Student: A histidine on a loop marks the site we are studying on a bacterial CBS domain-containing protein.

The target sequence: MNAKVSDVMAKRVITAEPHHTVDHVRGLMQRNKISAVPVVGPSGEAVGIVTSTDLVAEHPGGAHISQLMTEGVRAVPAYNDASVAARIMRKQKLHHVVVTHEKKVVGIVSAFDLLKLVEDHRFVMKSGPTPSKKAKGSRKGSAP

The starting minibinder, 64 residues long: QRRRPIYVTREFLELLRDIRDVLLFEYRERRLRSGPGPSEEDLEFKSALLSFLSFFDEVFNNNY

Predicted structure:
């Protein structure tokens, strides 16, 4: 498997800063039709993530998102295999994973983004040194 | 145009299973959090999930 996280991530990541308000981030989500926004610090590093659920249930519109964001964001480097992101999302039951390059946020991966791995691709059978089962399946059924 | 072929390897099949599980988890969460009925976005997700599951079954039926 050689697809990278950068191949599946949303290339236009919309981010927020800790001092942004609930109203500001809610507007970002609505205008961009997204449900999760990474929160970045002064150097572009991930310091949190906020979801639309976080914004509906908990705070008035003038509150700073730093007061409600989830800290300890799970991030993966853009150069990792896409399988790393998918496995993290599965094992930790995450809806999103933040993507980094040189410690800065450069993207985000959602369940929908993982579907890019299967869209518009030709599939070919390949196994290591062992022969593939391309058009040979009928032979094993015809042995005496 | 610059489509890369995806080889059906054991690693690829494992990735598809991980993707399936993530999508099913996401779908269950959306159902549990729906009010009286699903949103338009939830319906779009369900449609994409069903398409993926059809593709998933095709790959696994033809290879395992």
């Amino acid at each position: 498997m050689n697809a990278k996280v950068s191949d599946v991530m949303a290339k236009r990541v919309i981010t927020a800063e800790p001092h942004h308000t609930v109203d500001h981030v809610r507007g970002l989500m609505q205008r961009n039709k997204i449900s999760a926004v990474p929160v970045v610090g002064p150097s572009g590093e991930a310091v949190g993530i906020v979801t639309s659920t976080d914004l509906v249930a908990e705070h008035p519109g003038g509150a700073h998102i730093s007061q409600l964001m989830t800290e300890g964001v799970r991030a993966v480097p853009a150069y990792n295999d896409a399988s790393v992101a998918a496995r993290i999302m599965r094992k930790q039951k995450l809806h999103h994973v933040v993507v980094t390059h040189e410690k800065k946020v450069v993207g985000i991966v959602s369940a929908f983004d993982l579907l890019k791995l299967v869209e518009d691709h030709r599939f070919v059978m390949k196994s290591g040194p062992t022969p593939s089962k391309k058009a040979k399946g009928s032979r094993k059924g015809s042995a005496p | 145009q610059r489509r890369r072929p995806i080889y059906v390897t054991r690693e690829f099949l494992e990735l598809l299973r991980d993707i399936r599980d993530v999508l099913l988890f996401e779908y269950r969460e959306r159902r549990l959090r729906s009010g009286p009925g699903p949103s338009e976005e939830d319906l779009e997700f369900k449609s994409a999930l069903l398409s993926f599951l059809s593709f998933f079954d095709e790959v696994f039926n033809n290879n395992y």

How do they fit together?

Tutor: Two binder helices lie against the target, the first reaching that histidine, while a short binder strand pairs with a target strand. Every structure and outcome here is computed, and no binding has been measured. Replacements are always in the binder, and the residues they touch are the target's.

Student: The first round is L23Y, at a leucine resting against target Ala111. Does it bring stronger binding than the starting design, our baseline?

Tutor: No, predicted binding weakens, and no reliable complex emerges. Tyrosine may be too bulky for this spot.

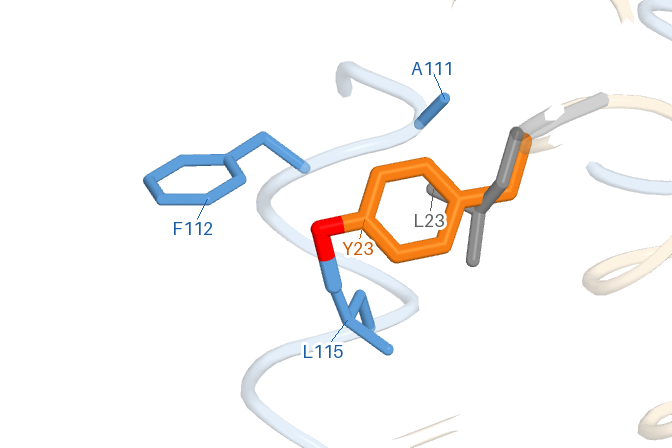
L23Y near target Ala111, Phe112 and Leu115, with the old side chain gray, the new one orange and target residues blue. These views use one predicted model apiece and draw its polar contacts as dashes; only those that persist from model to model count as bonds in the text.

Student: Binder Phe45 touches Ala111 and Phe112, and binder Ala48 also meets Phe112. Would you expect F45L+A48Y to destabilise the complex?

Tutor: Yes, it is likely destabilised, and the binder's placement becomes uncertain. Either replacement could spoil the nonpolar fit around Phe112.

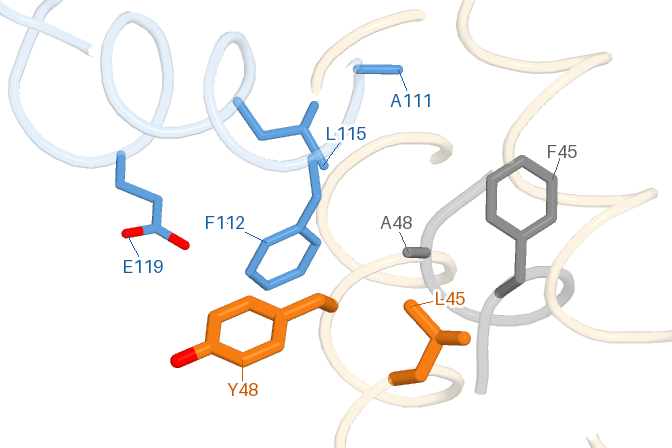
F45L+A48Y beside target Ala111, Phe112, Leu115 and Glu119.

Student: Binder Arg3 grazes Arg122, Asp21 touches Arg90, and Phe25 lies against Lys93 and His95. Is R3F+D21E+F25H better, worse or a tie?

Tutor: A predicted tie, so the baseline stays. Phe3 meets Phe123, Glu21 forms a salt bridge with Arg90, and His25 keeps both partners. The binder shifts and its Phe12 leaves Phe123, perhaps cancelling the gains.

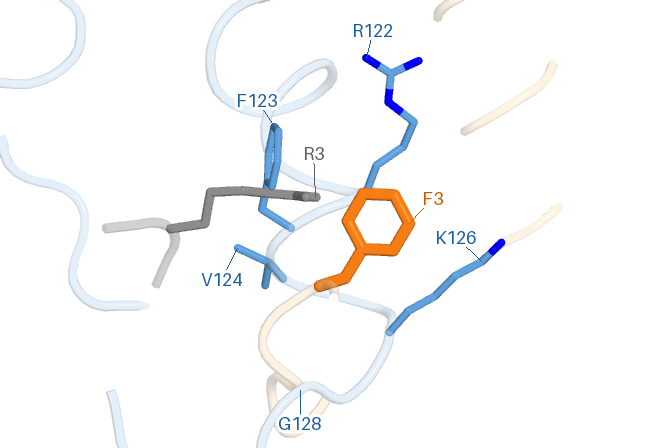
R3F near target Arg122, Phe123 and Val124, with the old binder laid onto the new pose.

Student: Binder Val8 makes a backbone hydrogen bond with Val124 and touches Met125, Glu11 has no steady partner, and Leu15 meets Ser83 and Leu117. How do you rate V8R+E11T+L15Y for affinity?

Tutor: Negative, the prediction suggests. No dependable structure results, though a charge at position 8 or a ring at 15 could disturb the packing.

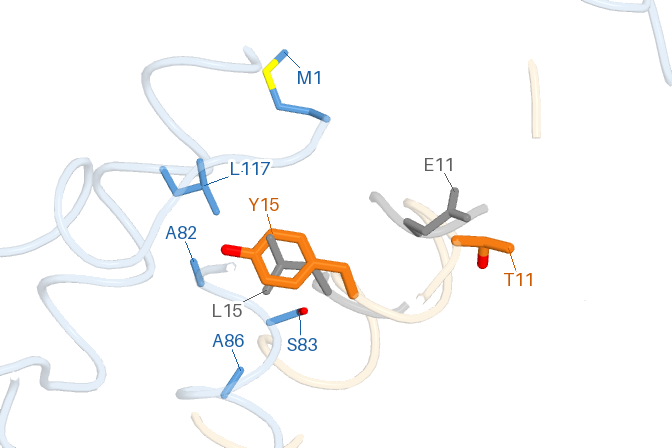
E11T+L15Y near target Met1, Ser83, Ala86 and Leu117.

Student: Does L15V alone, at that leucine touching Ser83 and Leu117, make the binder less effective?

Tutor: Yes, it is predicted to bind less well, with no settled placement. The shorter valine may fail to reach those residues, and it suits a helix less well.

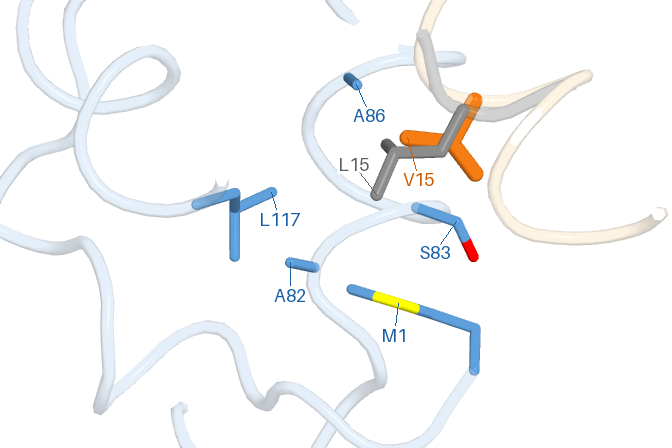
L15V laid onto the earlier design's pose, near target Ser83, Ala86 and Leu117.

Student: Binder Thr9 brushes Met1 and Lys126, Phe25 meets Lys93 and His95, and Phe45 meets Ala111 and Phe112. Does T9F+F25Y+F45I strengthen binding?

Tutor: No, modelled binding weakens, leaving no trustworthy contacts to read. Both variants lacking Phe45 fare worse, hinting that its ring matters, but neither isolates it.

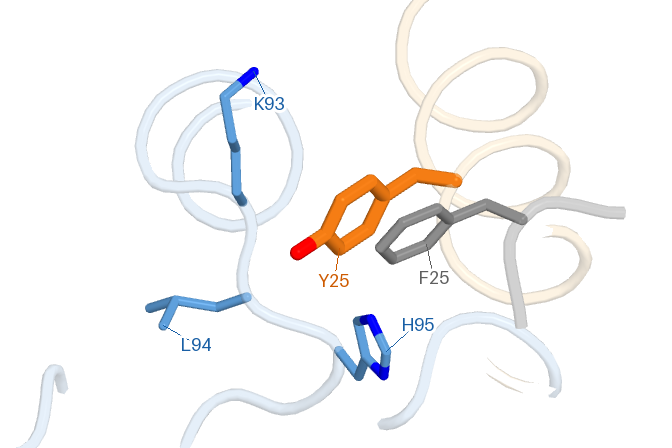
F25Y beside target Lys93, Leu94 and His95.

Student: Binder Glu26 hydrogen-bonds to His95 and touches Ala111. Would E26K destabilise the complex?

Tutor: Yes, that is the prediction, and the binder finds no clear position. Lysine reverses the charge and cannot accept a hydrogen bond, which probably suits the surroundings of His95 poorly.

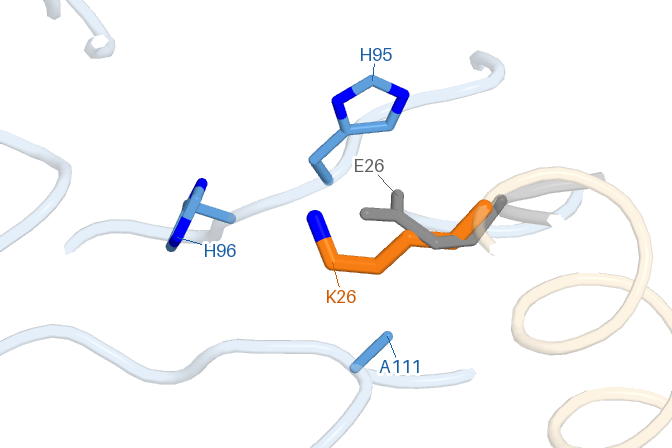
E26K near target His95, His96 and Ala111.

Student: Next is F25S, at the ring lying against Lys93 and His95. Better, worse or tie?

Tutor: Far better in the prediction, and it becomes the baseline. Ser25 gives up Lys93 but hydrogen-bonds to His95. As the binder shifts, its Glu26 makes a backbone hydrogen bond with His95, Glu29 bonds to Thr53, and Asp18 settles against Arg87. A small polar side chain seems to let the helix seat more snugly.

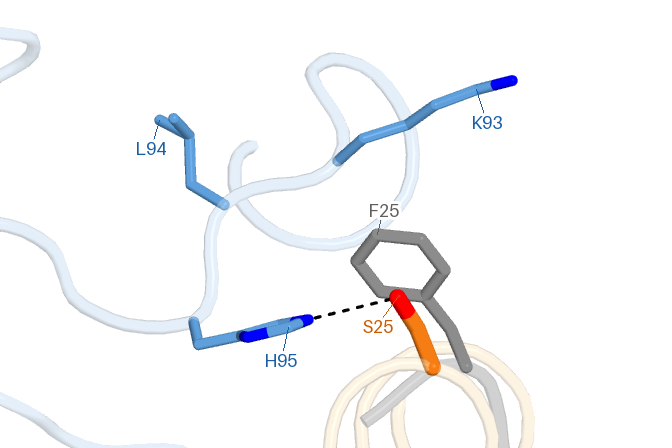
F25S beside target Lys93, Leu94 and His95.

Student: Binder Arg2 skims Lys140, Arg33 hydrogen-bonds to Thr53 and touches Val56, and Phe52 rests on Leu115 and Val118. How does R2E+R33W+F52H rate for affinity?

Tutor: Strongly negative, as computed, with no credible arrangement. Losing the arginine's hydrogen bond or putting polar histidine on a hydrophobic patch could each be responsible.

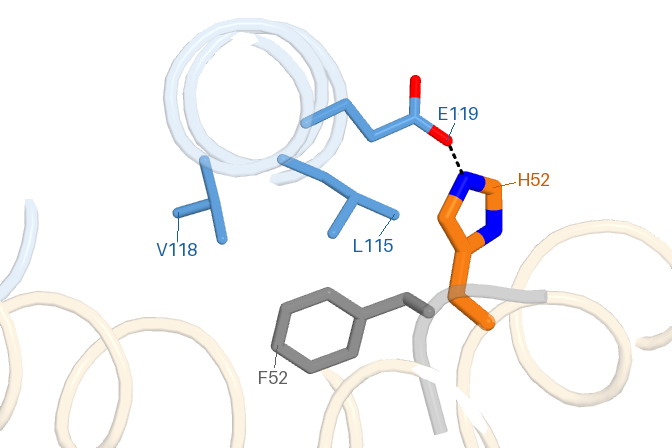
F52H near target Leu115, Val118 and Glu119.

Student: Binder Ser51 has no lasting target contact. Does S51R make binding less effective?

Tutor: Yes, far less effective in the prediction. Arg51 gains a salt bridge to Glu119, but the binder moves: its Glu14 loses a bridge to Arg87, Ile19 leaves Leu117, and Val22 leaves Leu114. The new charge pair may pull the first helix out of place.

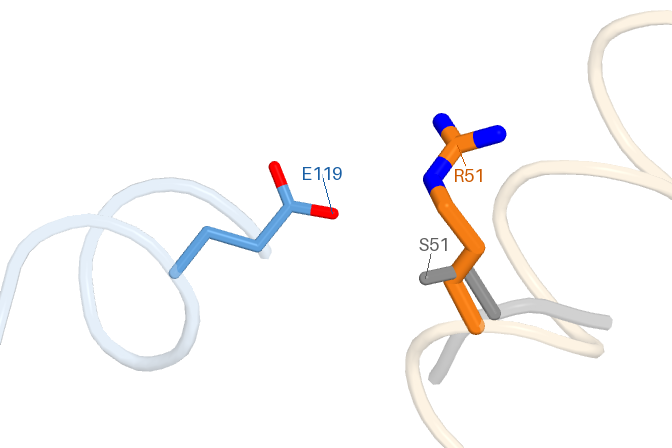
S51R beside target Glu119.

Student: Binder Asp21 leans on Arg90. Does D21E by itself bind more strongly than the baseline?

Tutor: No, predicted binding matches it, so Asp21 stays. The longer glutamate forms a salt bridge with Arg90, perhaps offset by lost packing against target Leu114 and Leu117.

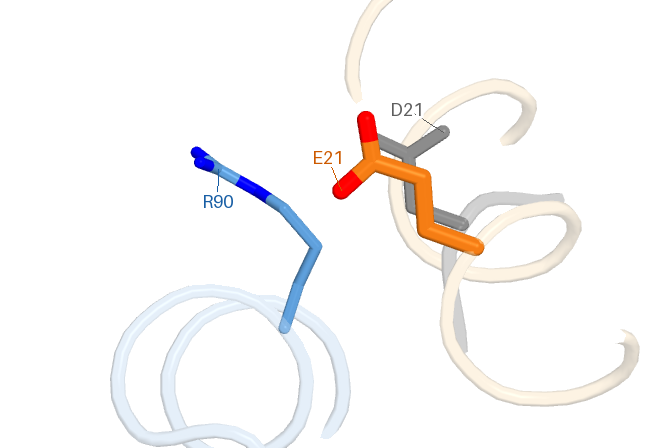
D21E beside target Arg90.

Student: Binder Arg33 engages Thr53 and Val56, Leu50 has no regular partner, and Phe55 touches Val118. Would you expect R33Q+L50I+F55W to destabilise the complex?

Tutor: Yes, likely by a large margin. Gln33 and Trp55 keep those partners and Ile50 gains none, so local contacts don't explain it. The binder shifts, however, and its Leu15 and Ile19 leave Leu117 while Asp18 loses packing against Arg87.

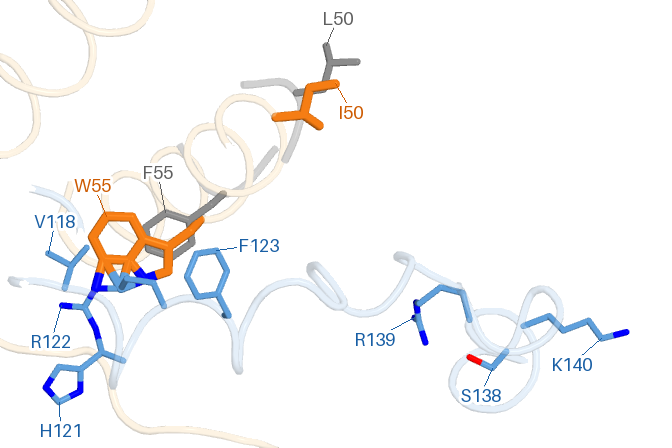
L50I+F55W with target residues including Val118, His121 and Phe123.

Student: Binder Arg3 and Glu58 lack steady contacts, while Glu26 meets His95 and Ala111. Which tag fits R3L+E26D+E58A: better, worse or tie?

Tutor: Better, as modelled, and all three join the baseline. Leu3 lies against Arg122, Asp26 retains the charge and partners of glutamate, and Ala58 makes no steady contact. Binder Arg33 also gains packing against Thr53. No single replacement can take the credit.

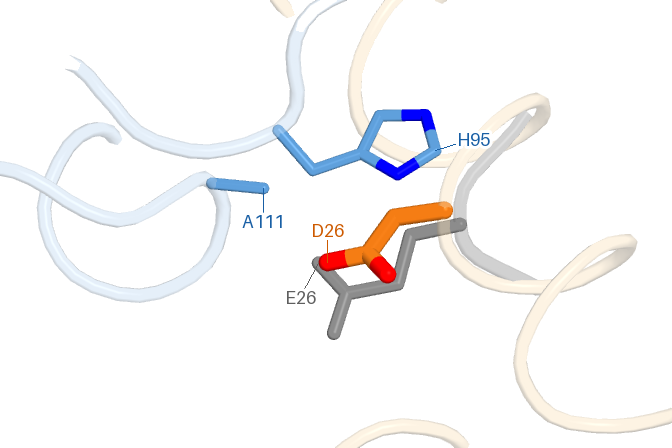
E26D beside target His95 and Ala111.

Student: Binder Leu23 now touches Ala111 and Leu115. Is L23G positive, negative or null for affinity?

Tutor: Positive, by prediction, and it is carried forward. Gly23 only grazes Leu115, but in the shifted binder Ile19 reaches Leu115, Arg30 hydrogen-bonds to Ser35, and Glu40 pairs with Lys33, though some packing against Leu114 and Leu117 goes. Glycine usually costs helix stability, so this and the tyrosine result suggest that space is tight here.

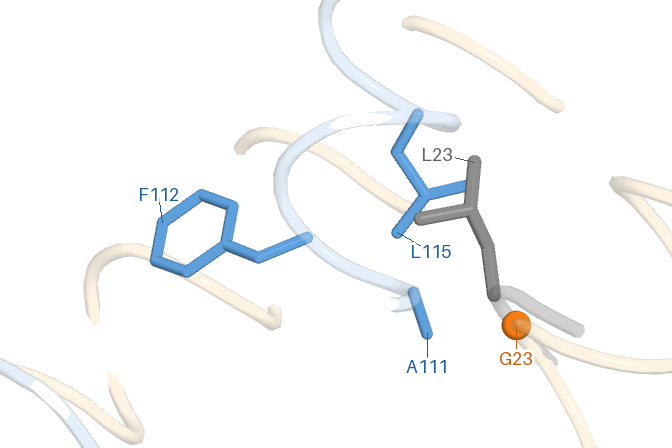
L23G near target Ala111, Phe112 and Leu115.

Student: Binder Ile6 brushes Phe123, and Leu13 has no stable contact. Does I6L+L13Y make the binder less effective?

Tutor: No, it is predicted to be equally effective, and the baseline stands. Leu6 meets Met125 and Tyr13 stays free. Binder Leu16 gains Phe123, but Arg17 nears target Arg87, where repulsion may offset the added packing.

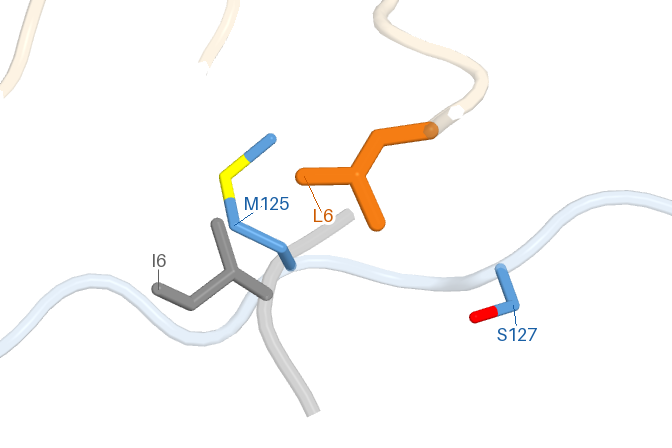
I6L near target Met125 and Ser127, with the old binder laid onto the new pose.

Student: Binder Gly23 hardly reaches Leu115, while Glu44 forms a salt bridge with Lys33 and touches Phe112. Does G23A+E44D bring stronger binding?

Tutor: No, computed binding matches the baseline, so neither is kept. Ala23 contacts Leu115, while the shorter Asp44 holds Phe112 but loses the bridge. Alanine may be small enough to fit, though opposing effects could be hidden.

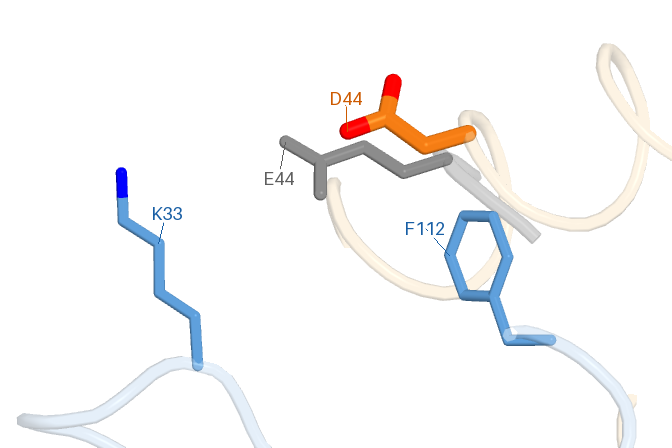
E44D beside target Lys33 and Phe112.

Student: Binder Leu3 rests on Arg122, and Glu40 pairs with Lys33. Would L3M+E40I destabilise the complex?

Tutor: No, stability likely stays the same, as does the baseline. Met3 keeps the Arg122 contact, and Ile40 has no steady partner, suggesting that this salt bridge adds little.

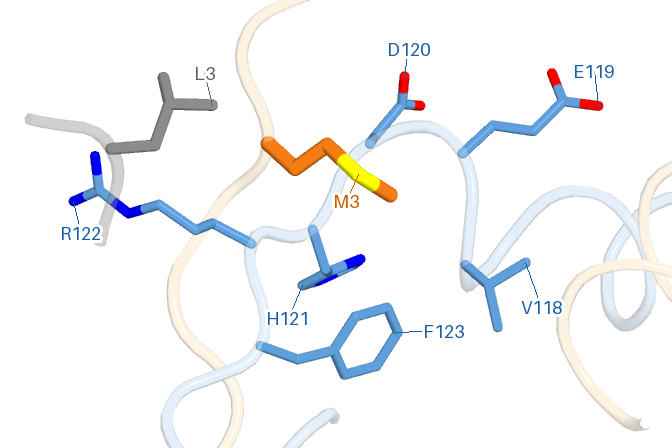
L3M near target Asp120, His121 and Arg122, with the old binder laid onto the new pose.

Student: Binder Asn62 and Asn63, ending the second helix, make no steady target contact. Is N62A+N63V better, worse or a tie?

Tutor: Better in the prediction, giving a new baseline. Ala62 meets Phe123 and Met125, Val63 meets Met125, and binder Ala58 now reaches Phe123, although Phe52 leaves Val118. The nonpolar pair probably lets the helix end cover this hydrophobic patch.

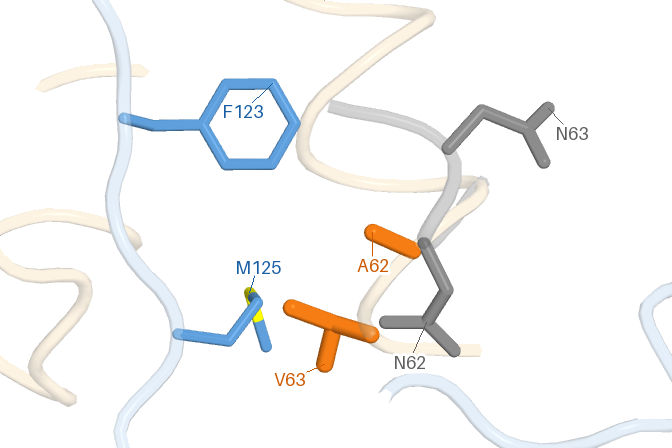
N62A+N63V near target Phe123 and Met125, with the old binder laid onto the new pose.

Student: Binder Arg33 touches Ser52, Thr53 and Val56, hydrogen-bonding to Thr53, and Phe52 touches Leu115. How do you rate R33P+F52Y for affinity?

Tutor: Strongly negative, the prediction says. Pro33 loses all those contacts, while Tyr52 touches Leu115 and Val118. Binder Arg17 also approaches the like-charged Arg87 and Arg90. Proline may distort the helix as well, but this round doesn't separate the two replacements.

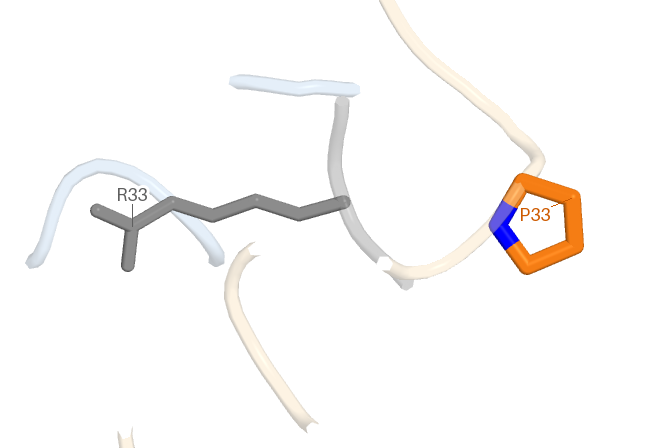
R33P, with the old binder laid onto the new pose and no target residue near enough to draw.

Student: Which design comes out best overall?

Tutor: The one carrying R3L+L23G+F25S+E26D+E58A+N62A+N63V, predicted to be far better than the start, with a confidently modelled interface.

Its sequence: QRLRPIYVTREFLELLRDIRDVGLSDYRERRLRSGPGPSEEDLEFKSALLSFLSFFDAVFNAVY

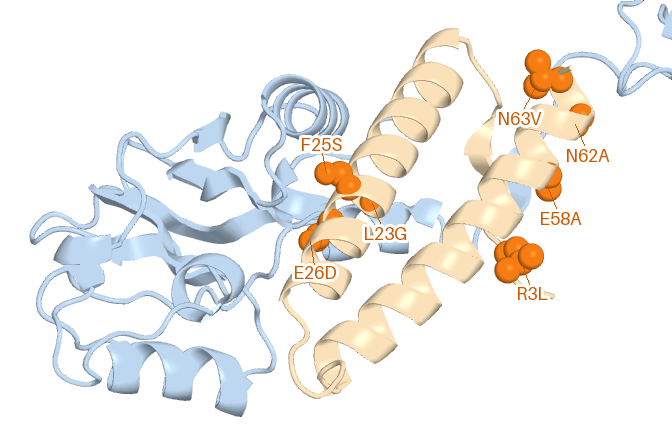
The whole final complex, with the target pale blue, the binder pale orange and side chains that differ from the start as orange spheres.

Student: So what does this target want from a binder?

Tutor: Around target His95, the predictions favor a small hydrogen-bonding residue at binder position 25 and acidic ones at 26 and 29. Along that helix, they favor Asp18 facing target Arg87 and Arg90, nonpolar Leu15, Ile19 and Val22, and very little bulk at 23. Arg33 against target Thr53 looks worth keeping, though it is never replaced alone.

On the second helix, they favor phenylalanines at 45, 52 and 55 over target Phe112, Leu115 and Val118, and small nonpolar residues at 58, 62 and 63 against Phe123 and Met125, all inferred from combined replacements. Binder residues 4, 6 and 8 supply backbone pairing with the target strand.

They disfavor tyrosine at 23, lysine at 26, valine at 15 and arginine at 51. An added salt bridge brings no predicted gain here when hydrophobic packing is lost along with it.